# A minibinder against a DUF4288 domain

The starting design is a 78-residue minibinder that lays its N-terminal loop between a helix and a strand of its target and rests its first helix across the target's sheet. The target is a DUF4288 domain-containing protein from a Hyphomicrobiaceae bacterium.

Target: MFSWLRRRDEQIYPKDEMGEALYRFCSNPGKLPAEVAVWYDVYFDAEADADAVAKVLEQRRIDVMRDHDEEPNEGYGPWNIDFELPVRARHIDLKMSHDQIGRLVADYRGKIATCDISKWDGDEDE

Starting design: MEYYSSQIGPDPMTAQQLYRHVMWMVKKGREEDIYLPGGPDDVMSEEEREALIEAAKREDREEVLRLLSEALERAARR

Predicted complex (target, then binder):
């Protein structure tokens, strides 16, 4: 925790949730890949809304996993979708992706509960 | 390994959310990139991690959830 306060480049890793996550993913900016995989975990109150968003994503050839969460956190409905998008491994692109997905799911009364960044298949250093 | 999966969000993942993340990563063949609460060194032994991945490959939802719930309890005590 303390190693990030004074020694990390806050232009590459701003002090917000996205910047913290990117820093945890790869604390060496010279080793950041071109892209990361962002896995989105989204909940809906109604199955029809979850299915509608899943179909929008599937029309764009995005693989979607559907689930019924028997014990969702308070404030979340039980209908879940998960999917993954490649995003450039830069703070502004991660923020943009998160904002865009947030708006898409909100149009169907959904909520992003969380997401995770990890290594993207086929990443190349460029 | 220079890359660690990393959660973005205001709240820690629940066992159900971690279950789906584990299942997703195993489905994609990326089980080596799975990051759990407190990191593998902090909350799960290598043996427990191997058991988790093996249960996920069998699609044993109950066993995966049990292992994750126990790991979350250990992480919360830290």
């Amino acid at each position: 925790m303390f190693s990030w306060l004074r020694r990390r480049d806050e232009q590459i890793y701003p002090k917000d949730e996205m910047g913290e996550a990117l820093y945890r993913f790869c604390s060496n900016p010279g080793k950041l890949p071109a892209e990361v995989a962002v896995w989105y975990d989204v909940y809906f109150d109604a199955e029809a809304d979850a299915d509608a968003v899943a179909k929008v994503l599937e029309q764009r050839r995005i693989d979607v996993m559907r689930d019924h969460d028997e014990e969702p956190n308070e404030g979340y409905g039980p209908w879940n979708i998960d999917f993954e998008l490649p995003v450039r491994a830069r703070h502004i692109d991660l923020k943009m992706s998160h904002d865009q997905i947030g708006r898409l799911v909100a149009d169907y009364r959904g909520k992003i509960a969380t997401c995770d960044i990890s290594k993207w298949d086929g990443d190349e250093d460029e | 390994m220079e890359y660690y999966s990393s959660q973005i969000g205001p709240d820690p993942m629940t066992a159900q959310q971690l279950y789906r993340h584990v299942m997703w990563m195993v489905k994609k063949g990326r089980e080596e990139d799975i990051y759990l609460p407190g990191g593998p060194d902090d909350v799960m032994s290598e043996e427990e991690r191997e058991a988790l991945i093996e249960a996920a490959k069998r699609e044993d939802r109950e066993e995966v959830l049990r292992l994750l719930s126990e790991a979350l309890e250990r992480a919360a005590r830290r």

All structures and binding changes here are computed predictions, not observations. Each variant is compared with the reference, the best design so far. Changed residues belong to the binder, and the residues they touch belong to the target.

## The N-terminal loop and the periphery

Problem: Loop residue Ser6 hydrogen-bonds with Ala21, Arg24, Asp116 and Ile117, while Pro10 grazes Glu17. Is Ser6Leu with Pro10Lys predicted to gain affinity?

Solution: No, predicted affinity falls. Leu6 packs against Ala21, Arg24 and Phe25 but keeps only the backbone bond to Asp116, and Lys10 still just grazes Glu17. Losing serine's hydroxyl probably loosens the loop, though either change could contribute.

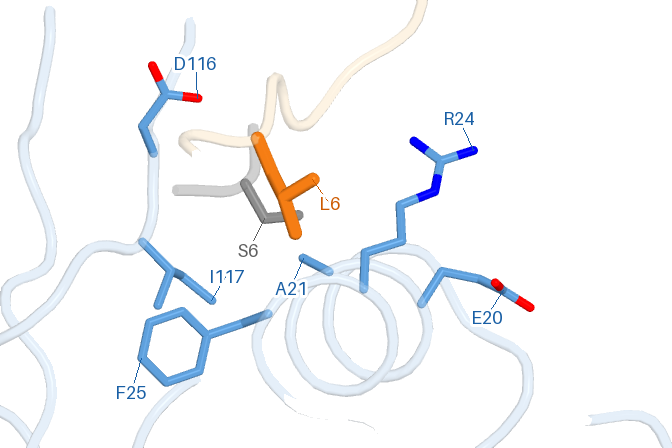
Ser6Leu near target Ala21, Arg24 and Phe25, with the old side chain gray, the new one orange and target residues blue. Throughout, dashed lines are the polar contacts of just the one model drawn; the text goes by what most predictions agree on, which may be fewer bonds.

Problem: Lys27, in the first helix, brushes Asp63; loop residue Glu32 has no lasting contact. With Lys27Arg and Glu32Lys, would predicted binding remain the same?

Solution: No, it would increase, and this variant becomes the reference. Arg27 packs against Met65, while Lys32 stays clear. The new packing may help, as may added positive charge near an acidic target.

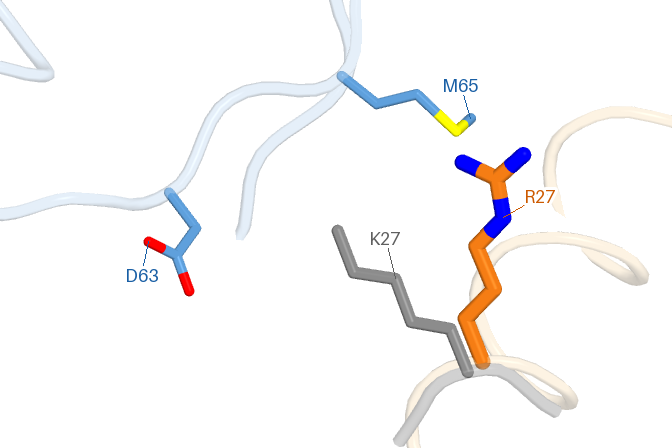
Lys27Arg beside target Asp63 and Met65.

Problem: Tyr3 nestles against Phe25, Cys26, Pro33 and Lys119 and hydrogen-bonds to the Lys31 backbone. Loop residue Arg30 forms salt bridges with Glu84 and Asp121. Is modelled binding worse or better with Tyr3Thr and Arg30Leu?

Solution: Much worse. Thr3 loses contact, Leu30 only skims Ser118, and the binder shifts. An aromatic anchor and a charged one disappear together, so their shares are unknown.

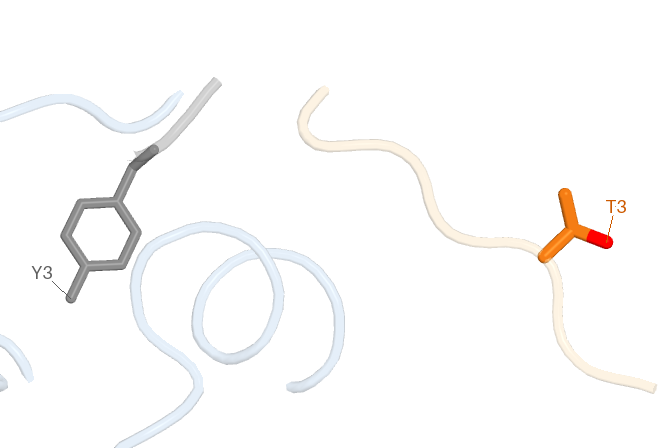
Tyr3Thr in an overlay of the two designs, with no target residue close enough to draw.

Problem: Neither Pro40, in a loop, nor Glu62, in the third helix, steadily touches the target. I only have budget for variants predicted to improve binding. Does Pro40Ile with Glu62Ala qualify?

Solution: It qualifies; predicted binding goes up, and both changes are carried forward. Neither new residue touches the target, so contacts do not explain the gain.

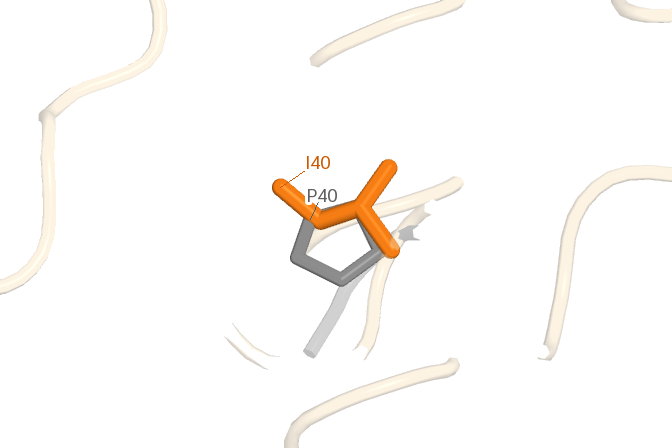
Pro40Ile, with no target residue close enough to draw.

## The first helix and the target's sheet

Problem: Arg20, in the first helix, forms salt bridges with Asp41, Asp67, Asp69 and Asp82 and hydrogen-bonds to Tyr43 and Asn80. Loop residue Asp33 grazes Lys119. Does Arg20Glu with Asp33Leu raise predicted affinity?

Solution: No, it reduces it sharply, and no reliable bound arrangement emerges. The likely cause is repulsion between Glu20 and the aspartate cluster.

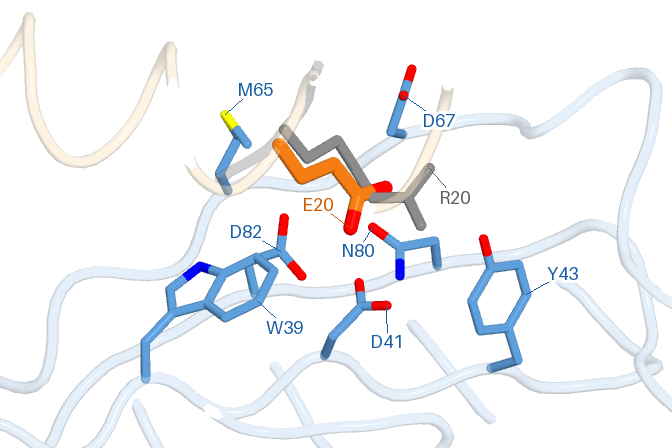
Arg20Glu in an overlay of the two designs, near target Asp41, Tyr43, Asp67 and Asp82.

Problem: Arg20 sits in that acidic cluster, and Arg61, in the third helix, also pairs with Asp67. If Arg20Lys and Arg61Gln were the only differences, would computed binding hold steady?

Solution: No, it would drop steeply, leaving the binder's placement uncertain. Lysine keeps the charge but lacks arginine's broad, hydrogen-bonding guanidinium group. That may matter here, although the Arg61 salt bridge is removed too.

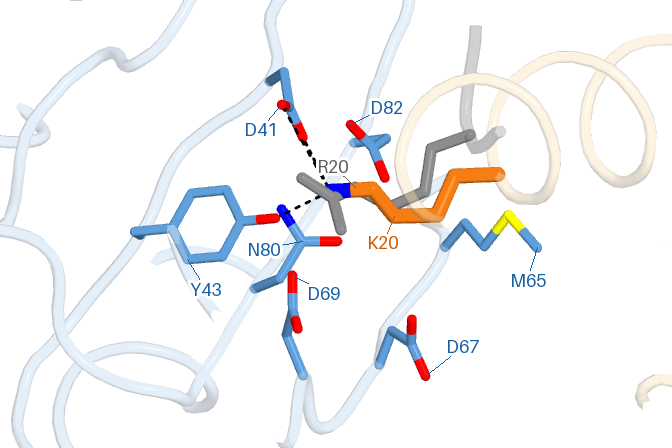
Arg20Lys among target Asp41, Asp67, Asp69 and Asp82.

Problem: Trp24, in the first helix, lies against Trp39, Met65, Asp82, Phe83 and Glu84, hydrogen-bonding to the last. Arg61 pairs with Asp67. Is predicted binding worse or better with Trp24Tyr and Arg61Tyr?

Solution: Far worse, with no dependable docking position. Tyrosine's smaller ring may cover this patch poorly, but losing Arg61 could again contribute.

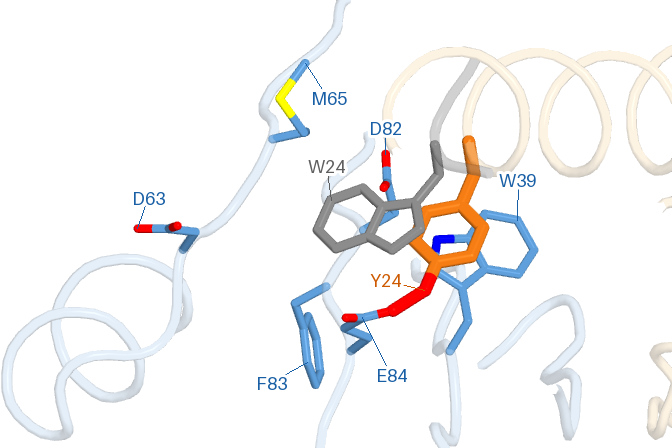
Trp24Tyr near target Trp39, Met65, Phe83 and Glu84.

## The loop leading into the first helix

Problem: Ile8 tucks against Glu17, Met18, Ala21, Cys115 and Ile117 and pairs its backbone with Cys115; Thr14 brushes Asn73. My budget covers only predicted improvements. Does Ile8Thr with Thr14Val qualify?

Solution: It doesn't; predicted binding plunges, and the complex cannot be modelled convincingly. Smaller, polar threonine probably suits this largely hydrophobic pocket badly, though Val14 is not tested alone.

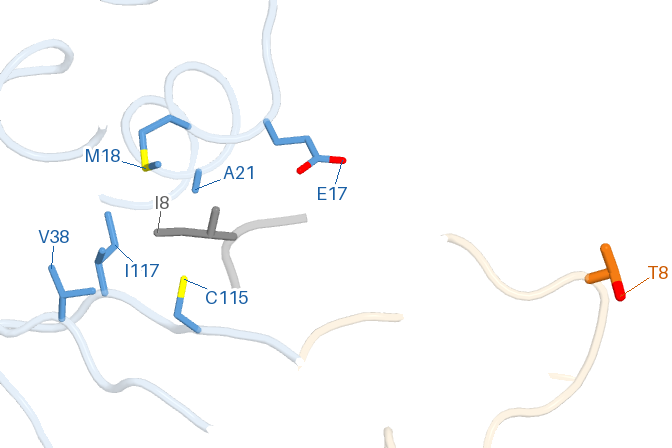
Ile8Thr in an overlay of the two designs, near target Met18, Ala21, Cys115 and Ile117.

Problem: Asp11, in this loop, and Val64, in the third helix, make no steady target contact. Is Asp11Asn with Val64Ala a predicted gain in affinity?

Solution: Yes, predicted affinity improves, making this the reference. Asn11 only grazes Ala113, and Ala64 touches nothing on the target. Contacts explain little; shedding a negative charge may help.

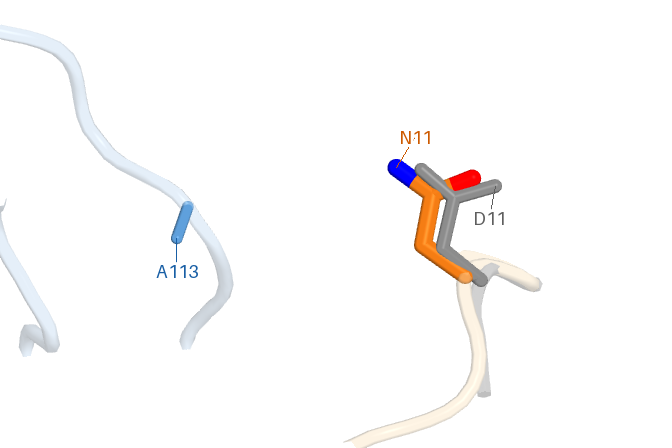
Asp11Asn beside target Ala113.

## Along the target strand bearing Asp116 and Ser118

Problem: His21, in the first helix, packs against Trp39 and Asp116 and hydrogen-bonds to the latter. Loop residue Asp42 makes no lasting contact. Would His21Leu with Asp42Glu leave modelled binding the same?

Solution: No, it would decrease. Leu21 keeps the packing but cannot make the hydrogen bond, which is the likelier cause because Glu42 stays off the target.

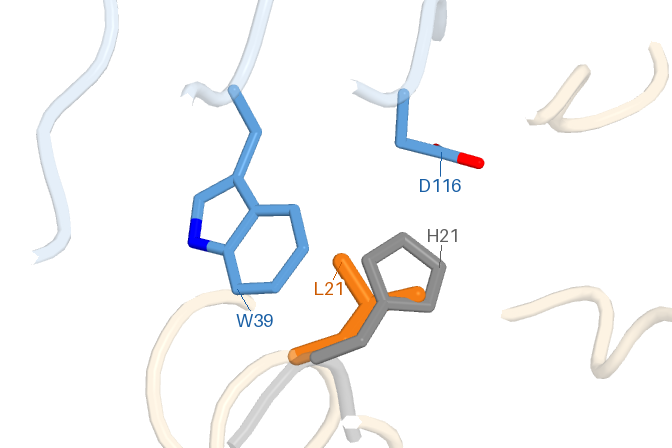
His21Leu beside target Trp39 and Asp116.

Problem: Tyr3 rests against Phe25, Cys26, Pro33 and Lys119, while Asn11 skims Ala113. Is computed binding worse or better with Tyr3Ser and Asn11Tyr?

Solution: Much worse. Tyr11 finds target Tyr76, but Ser3 makes no steady contact, and binder Ser6 loses its bond to Arg24. As with threonine, a small side chain seems unable to replace the ring at position 3.

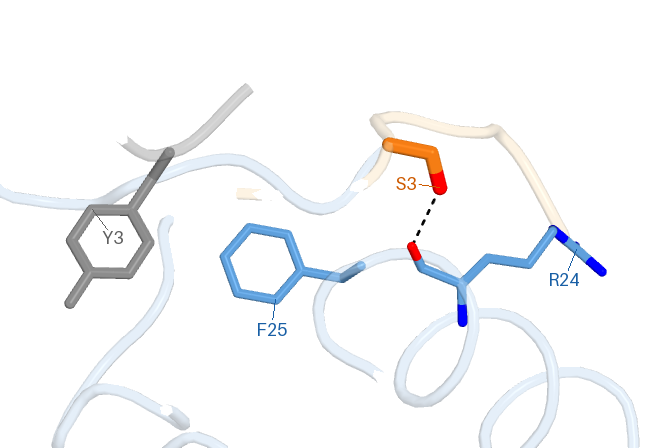
Tyr3Ser in an overlay of the two designs, near target Arg24 and Phe25.

Problem: Met25, in the first helix, packs against Ser118; loop residue Glu31 has no steady partner. I can fund only predicted gains. Does Met25Lys with Glu31Asp qualify?

Solution: It doesn't; predicted binding falls a long way. Lys25 hydrogen-bonds to Ser118 and Asp31 stays clear, while binder Ser6 stops packing against Ile117. A charged group may be a poor trade for methionine's nonpolar contact.

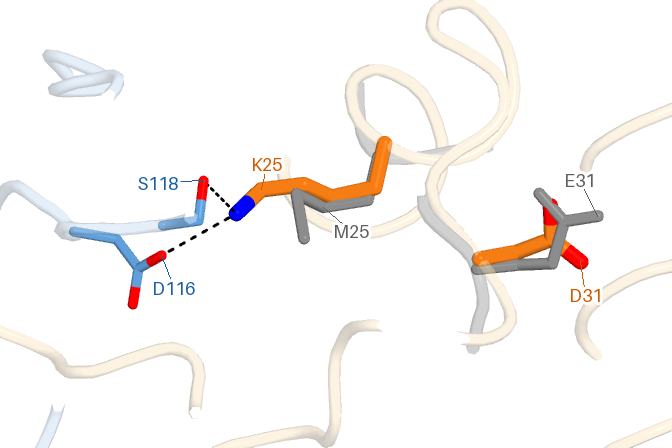
Met25Lys and Glu31Asp, with target Asp116 and Ser118.

Problem: In the reference, Met25 leans on Ser118 and Asp42 is off the interface. Is Met25Lys with Asp42Glu expected to gain affinity?

Solution: No, expected affinity is greatly reduced. Lys25 again bonds to Ser118, binder Arg30 loses its own bond there, and Glu42 makes no contact. The repeated loss with a different companion points to Lys25.

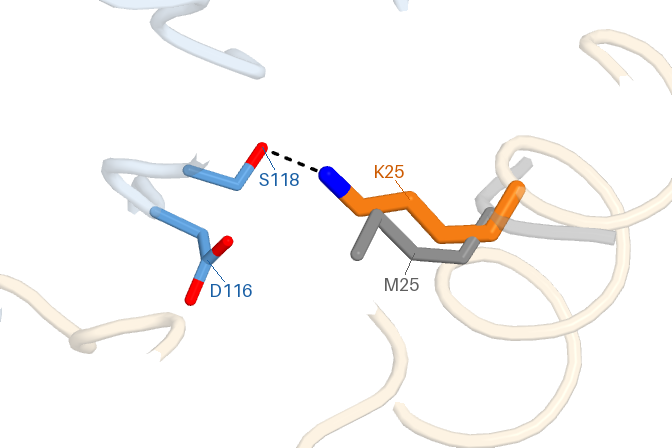
Met25Lys near target Asp116 and Ser118.

Problem: His21 touches Trp39 and Asp116, and Met25, a helical turn away, touches Ser118. With His21Leu and Met25Lys together, would predicted binding remain the same?

Solution: No, it would decrease, though less than in the other Lys25 variants. Leu21 packs without bonding to Asp116, and Lys25 bonds to Ser118. The contacts do not explain the milder loss.

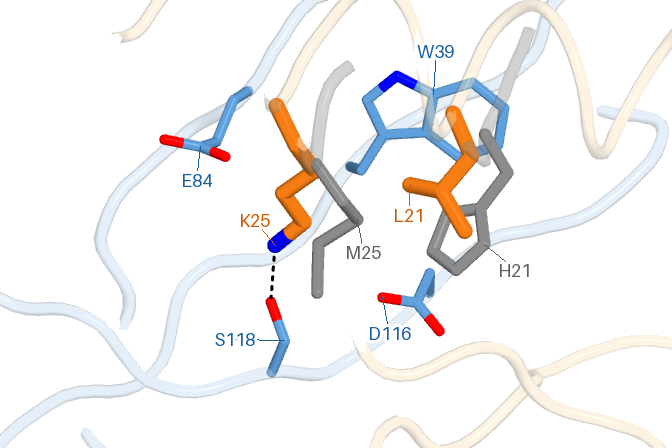
His21Leu and Met25Lys, with target Trp39, Glu84, Asp116 and Ser118.

Problem: Neither Asp42 nor Ile53, in the second helix, steadily touches the target. Is modelled binding worse or better with Asp42Glu and Ile53Val?

Solution: Neither; it is about unchanged, and the reference stands. Both new residues stay off the target, although binder Arg30 loses its salt bridge to Asp121. Glu42 looks neutral, which further implicates Leu21 and Lys25 in its earlier pairings.

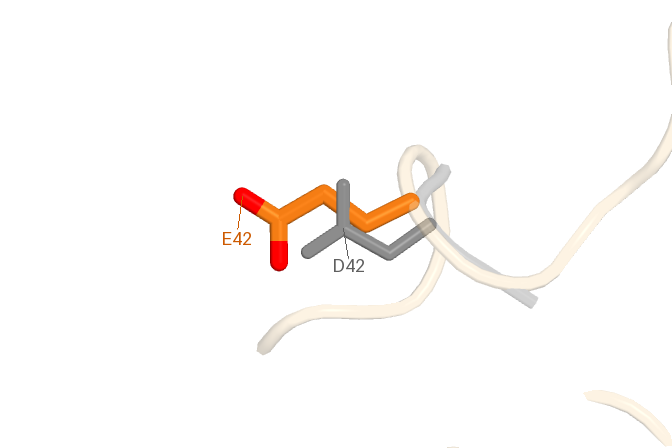
Asp42Glu, with no target residue close enough to draw.

Problem: Tyr3 packs around Phe25 and Pro33, while Ser6 hydrogen-bonds with Ala21, Arg24, Asp116 and Ile117. With budget only for predicted improvements, does Tyr3Glu with Ser6Pro qualify?

Solution: It doesn't; predicted binding drops heavily. Glu3 loses contact, Pro6 merely grazes Cys115, and binder Gln7 loses its bonds to Arg24 and Thr114. Proline has neither a hydroxyl nor a backbone NH, so it probably compounds the loss of the ring.

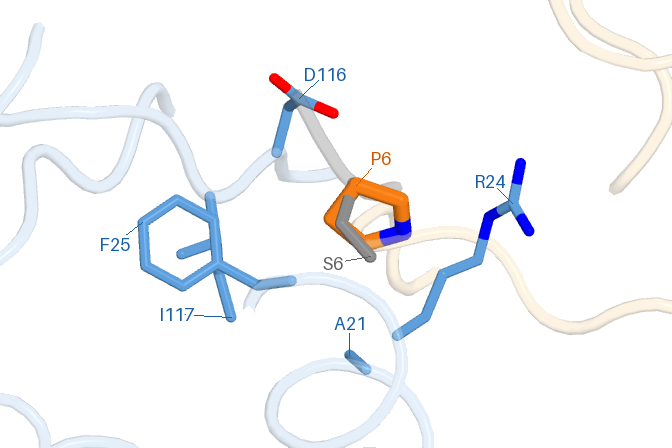
Ser6Pro near target Ala21, Arg24, Asp116 and Ile117.

## What this target wants

The best design carries Asp11Asn, Lys27Arg, Glu32Lys, Pro40Ile, Glu62Ala and Val64Ala. It is predicted to bind far better than the start, with a confidently modelled interface.

Final design: MEYYSSQIGPNPMTAQQLYRHVMWMVRKGREKDIYLPGGIDDVMSEEEREALIEAAKREDRAEALRLLSEALERAARR

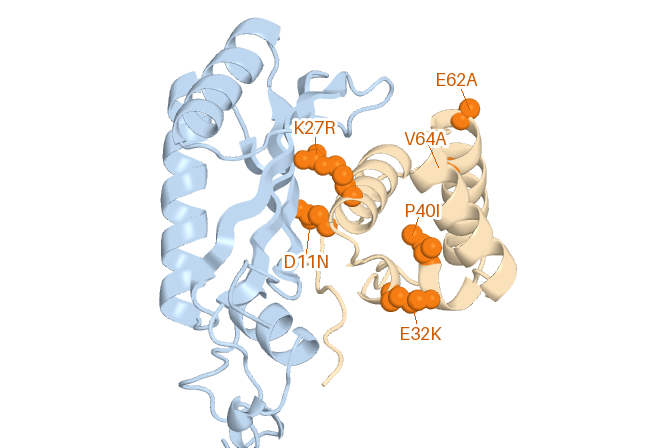
The final complex, with the target pale blue, the binder pale orange and side chains that differ from the start as orange spheres.

Every variant changes two residues, so individual roles are inferred. In the binder's N-terminal loop, the predictions favor an aromatic Tyr3 against target Phe25 and Pro33, a small hydrogen-bonding Ser6, and a hydrophobic Ile8. In its first helix, they favor Arg20 in the aspartate cluster, His21 bonding to Asp116, a broad Trp24 against Trp39, and a nonpolar Met25 by Ser118. Binder Arg30 and Arg61 supply flanking salt bridges that appear worth keeping.

The predictions argue against small or acidic residues at position 3, leucine or proline at 6, threonine at 8, glutamate or even lysine at 20, leucine at 21, tyrosine at 24 and lysine at 25. Each predicted gain leaves the anchors intact and removes an acidic residue outside the core interface, suggesting that this acidic target prefers a less negative binder.